Q: What chemical problem does this site pose?

A: The target, a winged helix-turn-helix transcriptional regulator from a Chloroflexia bacterium, offers a largely helical surface where leucines and alanines mingle with arginines and lysines. A binder must cover the greasy parts while accommodating the charges. All structures and binding effects here are computed, not measured.

Q: The target sequence is MKDLHLDPEDQRLVAMLRALGNPARVRIIKELRLRGVCQTGSLVDALPLSQSTISEHLRRLKETGIVTGDIDGPATCYCVDERAMAWLAAQLTKAPVPV

The starting minibinder, our first working design, is SQAERELEEAKIALFSTDEEVFWKVMTRVLIPLVRRLRRAFRSGRLSKATAEEIIDALRGVAGTYSVFAGDEPDPDLDELKRLLRELKRLVDNA

This is the structural model for those sequences.
Amino acid sequence: MKDLHLDPEDQRLVAMLRALGNPARVRIIKELRLRGVCQTGSLVDALPLSQSTISEHLRRLKETGIVTGDIDGPATCYCVDERAMAWLAAQLTKAPVPV
Amino acid sequence: SQAERELEEAKIALFSTDEEVFWKVMTRVLIPLVRRLRRAFRSGRLSKATAEEIIDALRGVAGTYSVFAGDEPDPDLDELKRLLRELKRLVDNA
């Protein structure tokens, strides 16, 4: 059983860092930012990954909040969530000690 | 202020579209974070369970940066890895 003392913010931080601990996911994030729009149809053309692999990584990124989008819509669209990334930056520059 | 500078540096890294900027700037951001985690753990302000989870996540991030760096040595990345190994040993032995 996992330690139950992680508060929700620490759980979120860990999840986001683990998502960034994968080269493919970092490259997906970079491509989404380069494109400037929430479109996934051309990521297959830009990355050496299959569509199914990209979709799995995008689902993982969405679960952590790094990416927002609508997987179930007819026009699948993902964007990097600017607020989530700003939150992460703030967490990395704080003292993370509970008081 | 210093805190504002550190935050801006972290934003530069996280918002970068350049892979090399991303990992190099992030490495500089993570070094002081690991030092703060060590102080917090030694002073009893950071639980073992929380430290273990954060360390494991950060080691994954450092491993990703090693993939991006390839075989080229990078002193900052080497320092980050060393700090993480030392922190992990401290926490494991507590």
């Amino acid at each position: 059983m996992k330690d139950l003392h992680l508060d929700p913010e620490d759980q979120r931080l860990v999840a986001m860092l683990r998502a960034l601990g994968n080269p493919a996911r970092v490259r997906i994030i970079k491509e989404l930012r380069l494109r400037g729009v929430c479109q996934t149809g051309s990521l297959v053309d830009a990355l050496p990954l299959s569509q199914s692999t990209i979709s799995e990584h995008l689902r993982r990124l969405k679960e952590t909040g790094i990416v927002t989008g609508d997987i179930d819509g007819p026009a699948t669209c993902y964007c990097v969530d600017e607020r989530a990334m700003a939150w992460l930056a703030a967490q990395l520059t704080k003292a993370p000690v509970p008081v | 202020s210093q805190a504002e500078r550190e935050l801006e540096e972290a934003k530069i890294a996280l918002f970068s579209t350049d892979e090399e900027v991303f990992w190099k700037v992030m490495t500089r951001v993570l070094i002081p974070l690991v030092r703060r985690l060590r102080r917090a753990f030694r002073s009893g302000r950071l639980s073992k369970a929380t430290a273990e989870e954060i360390i494991d996540a950060l080691r994954g991030v450092a491993g990703t940066y090693s993939v991006f760096a390839g075989d080229e040595p990078d002193p900052d990345l080497d320092e980050l890895k060393r700090l993480l190994r030392e922190l992990k040993r401290l926490v494991d032995n507590a």

What happens when the binder takes R36I and A57L?

A: Predicted affinity is far lower. Originally, R36 in helix 2 hydrogen-bonds to the backbone of target L92, and A57 in helix 3 rests against target L17. Isoleucine cannot supply that side-chain bond, and leucine may crowd the site, but the mutant has no reliable pose to test either idea.

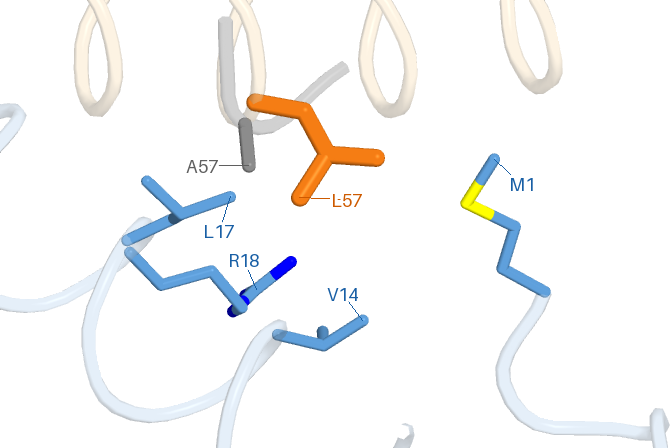
A57L near target V14, L17 and R18, with the old side chain gray, the new one orange and target residues blue. Only one of the repeated predictions is pictured each time, with dashes for its possible hydrogen bonds; the text counts only contacts that most of the models share.

Q: What about E19Y, in helix 2?

A: It is predicted to impair binding severely. Tyrosine keeps glutamate's contact with target K30 but gives up the salt bridge to target R27. The binder shifts, and its R36 loses the backbone hydrogen bond, suggesting that the charge pair helps hold it in place.

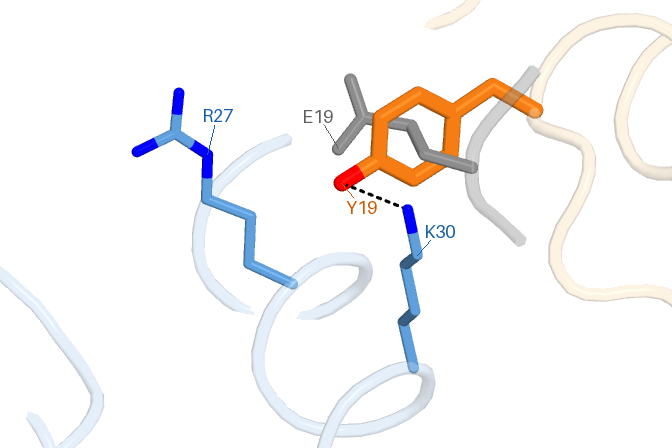
E19Y with target R27 and K30.

Q: And A10S with F15W, both in helix 1?

A: This mutant is predicted to bind much worse. Serine loses alanine's contact with target A89. Tryptophan keeps phenylalanine's partners, adds target A86 and forms a backbone hydrogen bond to target R33, yet neighboring binder residues lose contacts. Neither change can be blamed alone.

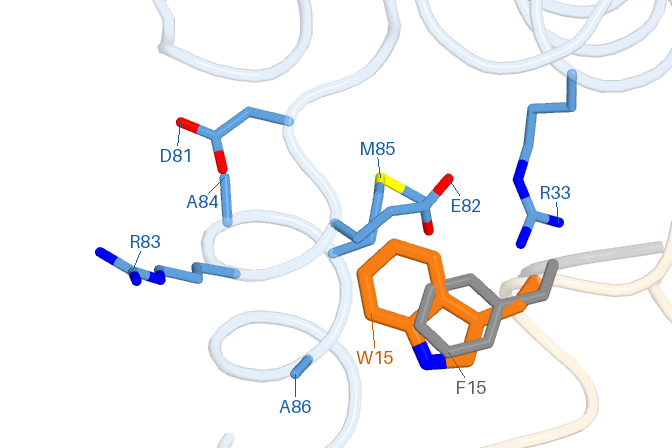
F15W with target R33, E82, M85 and A86.

Q: How do A10I and F22Y fare?

A: They are predicted to diminish binding greatly. Binder position 10 moves from target A89 to T93, and position 22, in helix 2, from target V26 to K30. Binder L14 also leaves target L88, so the larger side chains may disturb a close hydrophobic fit.

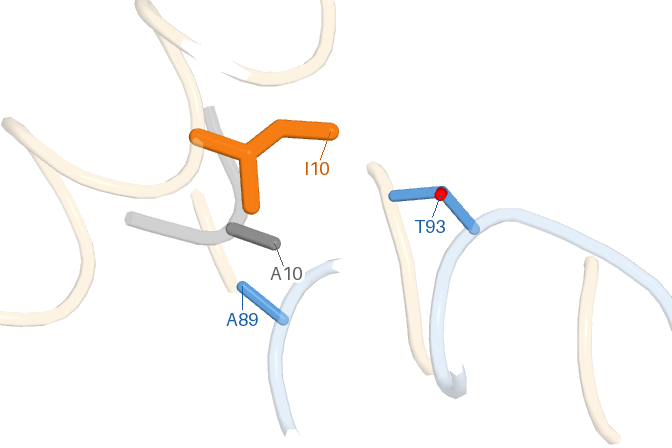
A10I with target A89 and T93.

Q: What does T64Y do in helix 3?

A: The change is predicted to be very harmful. Threonine hydrogen-bonds to the backbone at target G21 and N22, whereas tyrosine keeps only the contact with target P23. Its hydroxyl probably lies too far out to serve this tight turn.

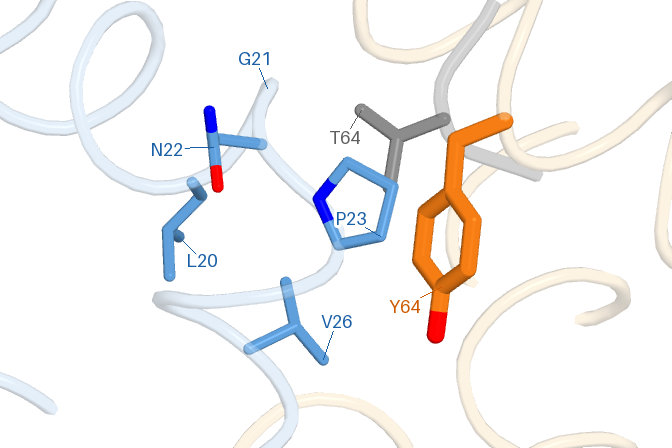
T64Y with target G21, N22 and P23.

Q: And E19R?

A: Predicted affinity falls steeply. No dependable pose emerges, but swapping an acid for a base beside target R27 and K30 would be expected to turn attraction into repulsion.

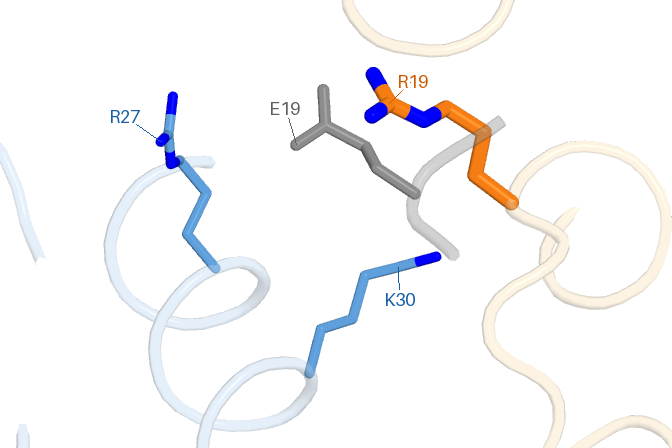
E19R with target R27 and K30.

Q: What about I54E, in helix 3?

A: The mutant is predicted to bind far worse. Isoleucine only grazes target V14, and the glutamate version has no trustworthy placement. Burying a charge beside that hydrophobic surface is a plausible cost.

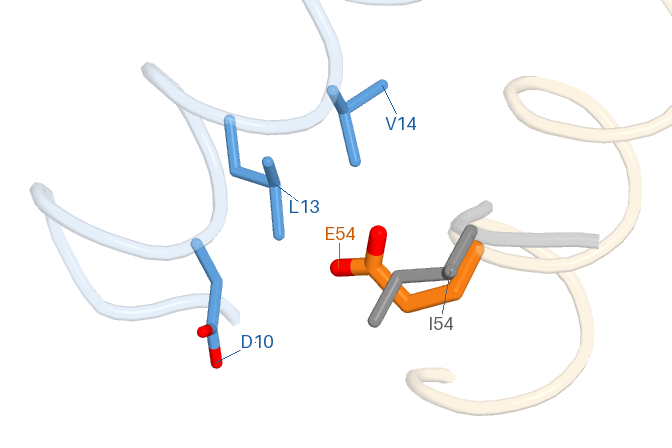
I54E near target D10, L13 and V14, with the mutant laid onto the earlier design's pose.

Q: What follows from R36E?

A: It is predicted to impair binding sharply. Glutamate touches target P96, abandoning arginine's contacts with target T93 and A95 and its hydrogen bond to target L92. The backbone near this helix end likely wants a donor, which glutamate lacks.

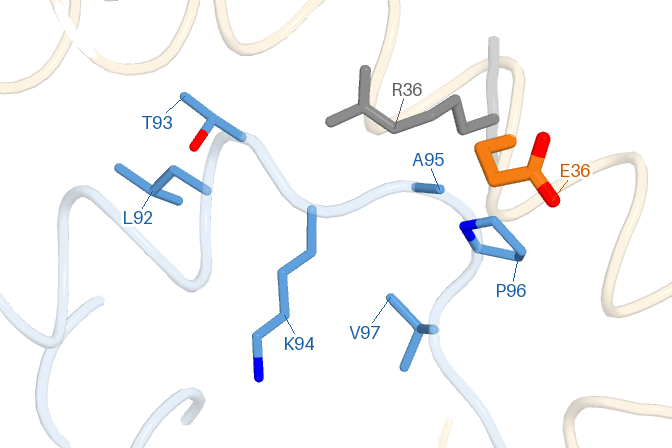
R36E with target L92, T93, A95 and P96.

Q: And T17R with E19P?

A: Together they are predicted to be highly harmful. In the binder's loop, arginine keeps threonine's contact with target L34 but loses target R33. Proline makes no lasting contact, so the salt bridge to target R27 disappears. That fits the other position 19 mutants, though arginine may contribute.

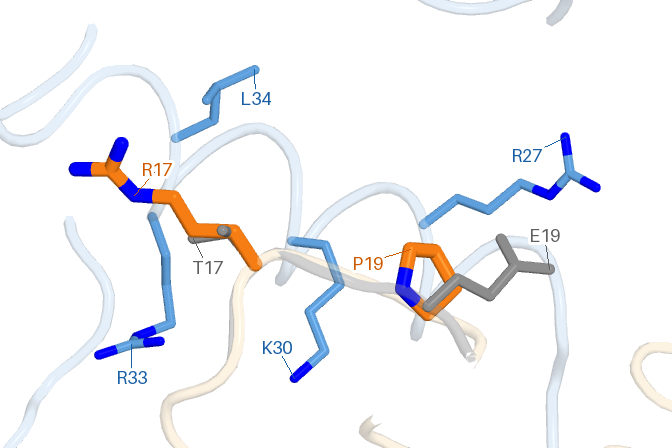
T17R and E19P with target R27, K30, R33 and L34.

Q: How does I54L fare?

A: It is predicted to boost binding. Leucine settles against target L13 and V14, where isoleucine hardly reached V14. Branching farther from the backbone seems to suit this greasy patch. Binder R36 also gains target K94, and binder V61 gains target L20. This becomes the working design.

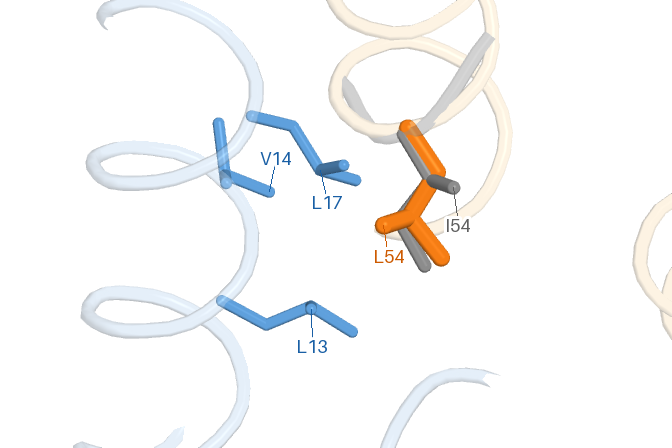
I54L with target L13, V14 and L17.

Q: What about E86R, in helix 4?

A: It is predicted to be harmless, with no clear benefit. Neither side chain holds a contact with the target, which probably explains why reversing the charge matters little. The change is not kept.

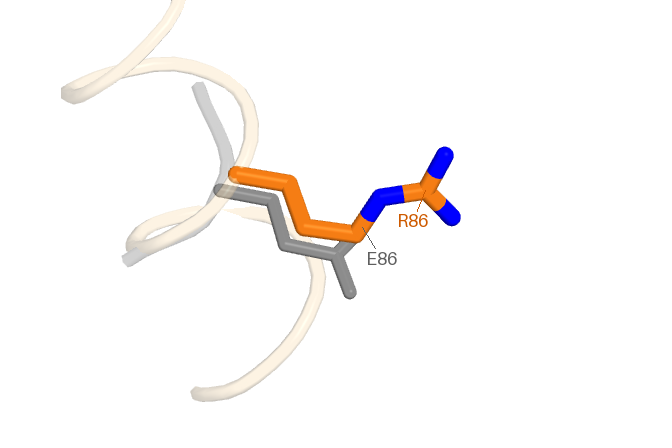
E86R, with no target residue close enough to be drawn.

Q: And T17W with E53D?

A: Predicted affinity is much lower. Tryptophan spreads over target I29, K30, R33 and M85, leaving L34, and the pose shifts. In helix 3, aspartate loses glutamate's salt bridge to target R18 and its contacts with target L6 and V14. Extra bulk or shorter reach could each be responsible.

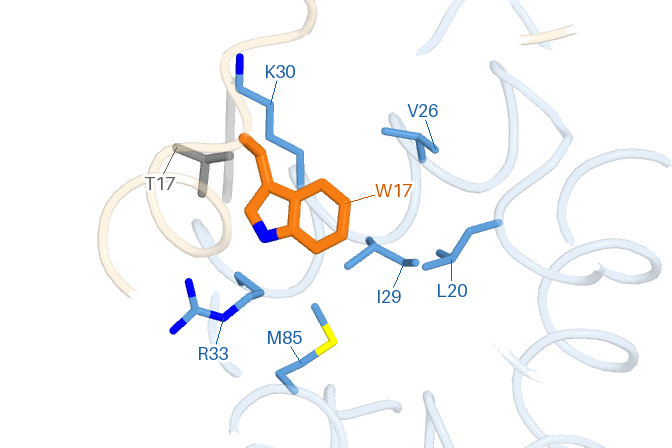
T17W with target I29, K30, R33 and M85, the old binder laid onto the new pose.

Q: What do R36S and E53W do?

A: They are predicted to diminish binding heavily. No credible pose results, but serine is probably too short to reach target L92, and tryptophan has no charge to pair with target R18. Their effects cannot be separated.

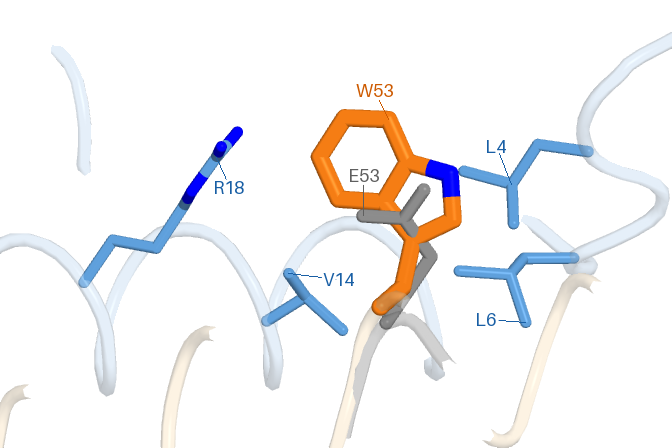
E53W with target L4, L6, V14 and R18.

Q: And A49E with R59E, in helix 3?

A: Predicted affinity is about the same. Binder position 49 goes from brushing target L6 to brushing target D3 and L4, while position 59 has no persistent partner either way. Both seem peripheral, and neither change is kept.

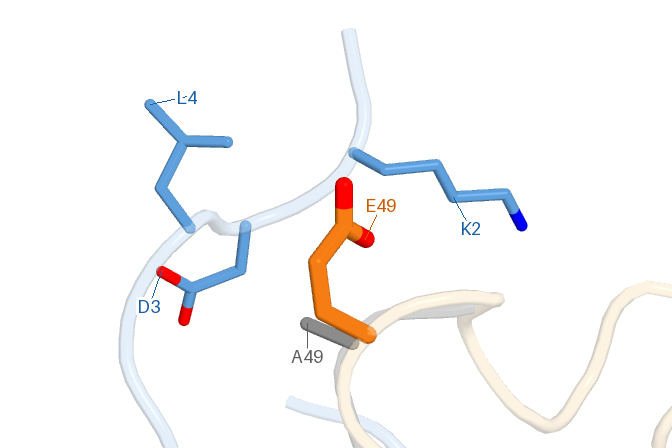
A49E with target K2, D3 and L4.

Q: What about W23Y and L33M, in helix 2?

A: The pair is predicted to improve binding and joins I54L in the working design. Tyrosine meets target V26 as tryptophan did, and methionine meets target L92 as leucine did. Binder E53 newly touches target K2. A smaller ring or more flexible chain may fit better, but the contacts do not show which helps.

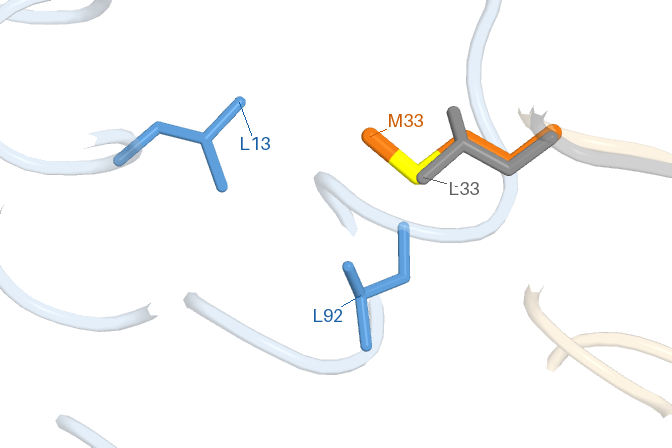
L33M with target L13 and L92.

Q: And A10I with R36Q?

A: This mutant is predicted to bind far worse. Isoleucine again trades target A89 for T93. Glutamine loses the hydrogen bond to target L92 and only skims target A95, P96 and V97. Although it is a donor, it may lack arginine's reach or charge; the two changes remain confounded.

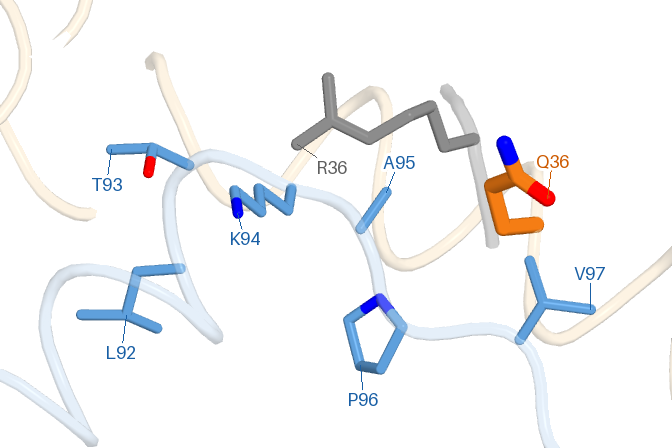
R36Q with target L92, A95, P96 and V97.

Q: What does K11E do in helix 1?

A: The predicted effect on binding is roughly neutral. Both side chains only skirt target A89, so charge seems unimportant here. Binder E53 loses target K2 without evident cost, and the working design stands.

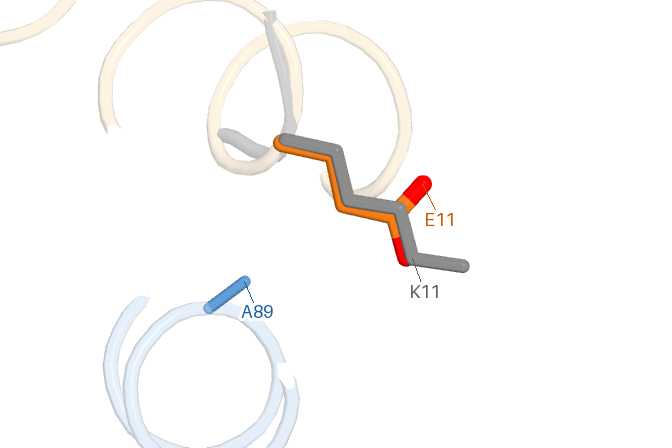
K11E with target A89.

Q: Which design is best overall?

A: The one carrying W23Y, L33M and I54L. It is predicted to bind better than the start, with a confidently modelled interface.

Its sequence is SQAERELEEAKIALFSTDEEVFYKVMTRVLIPMVRRLRRAFRSGRLSKATAEELIDALRGVAGTYSVFAGDEPDPDLDELKRLLRELKRLVDNA

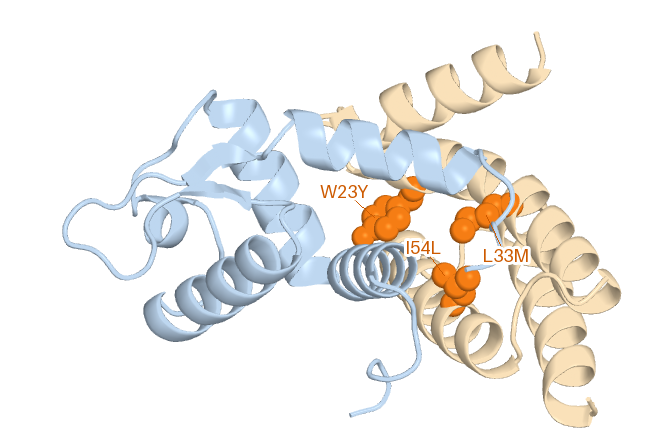
The final complex, with the target pale blue, the binder pale orange and side chains that differ from the start as orange spheres.

Q: What does this target want from a binder?

A: The predictions favor hydrophobic cover held by well-placed polar groups. Binder L54 suits target L13 and V14, while binder A57, L58 and V61 cover target L17 and L20. Binder L7, A10, L14 and F15 line the target helix around M85 and A89. Binder Y23 and M33, favored as a pair, meet target V26 and L92.

Single changes support an acid at binder position 19 for target R27, arginine at 36 for the backbone of target L92, and threonine at 64 for the backbone at target G21 and N22. Paired changes suggest, less firmly, keeping alanine at binder position 10, threonine at 17 and glutamate at 53, opposite target R18.

The predictions disfavor removing those polar anchors, putting an acid at binder position 54 or a bulky ring at 64. Binder positions 11, 49, 59 and 86 tolerate the charge changes tried, with no clear predicted gain.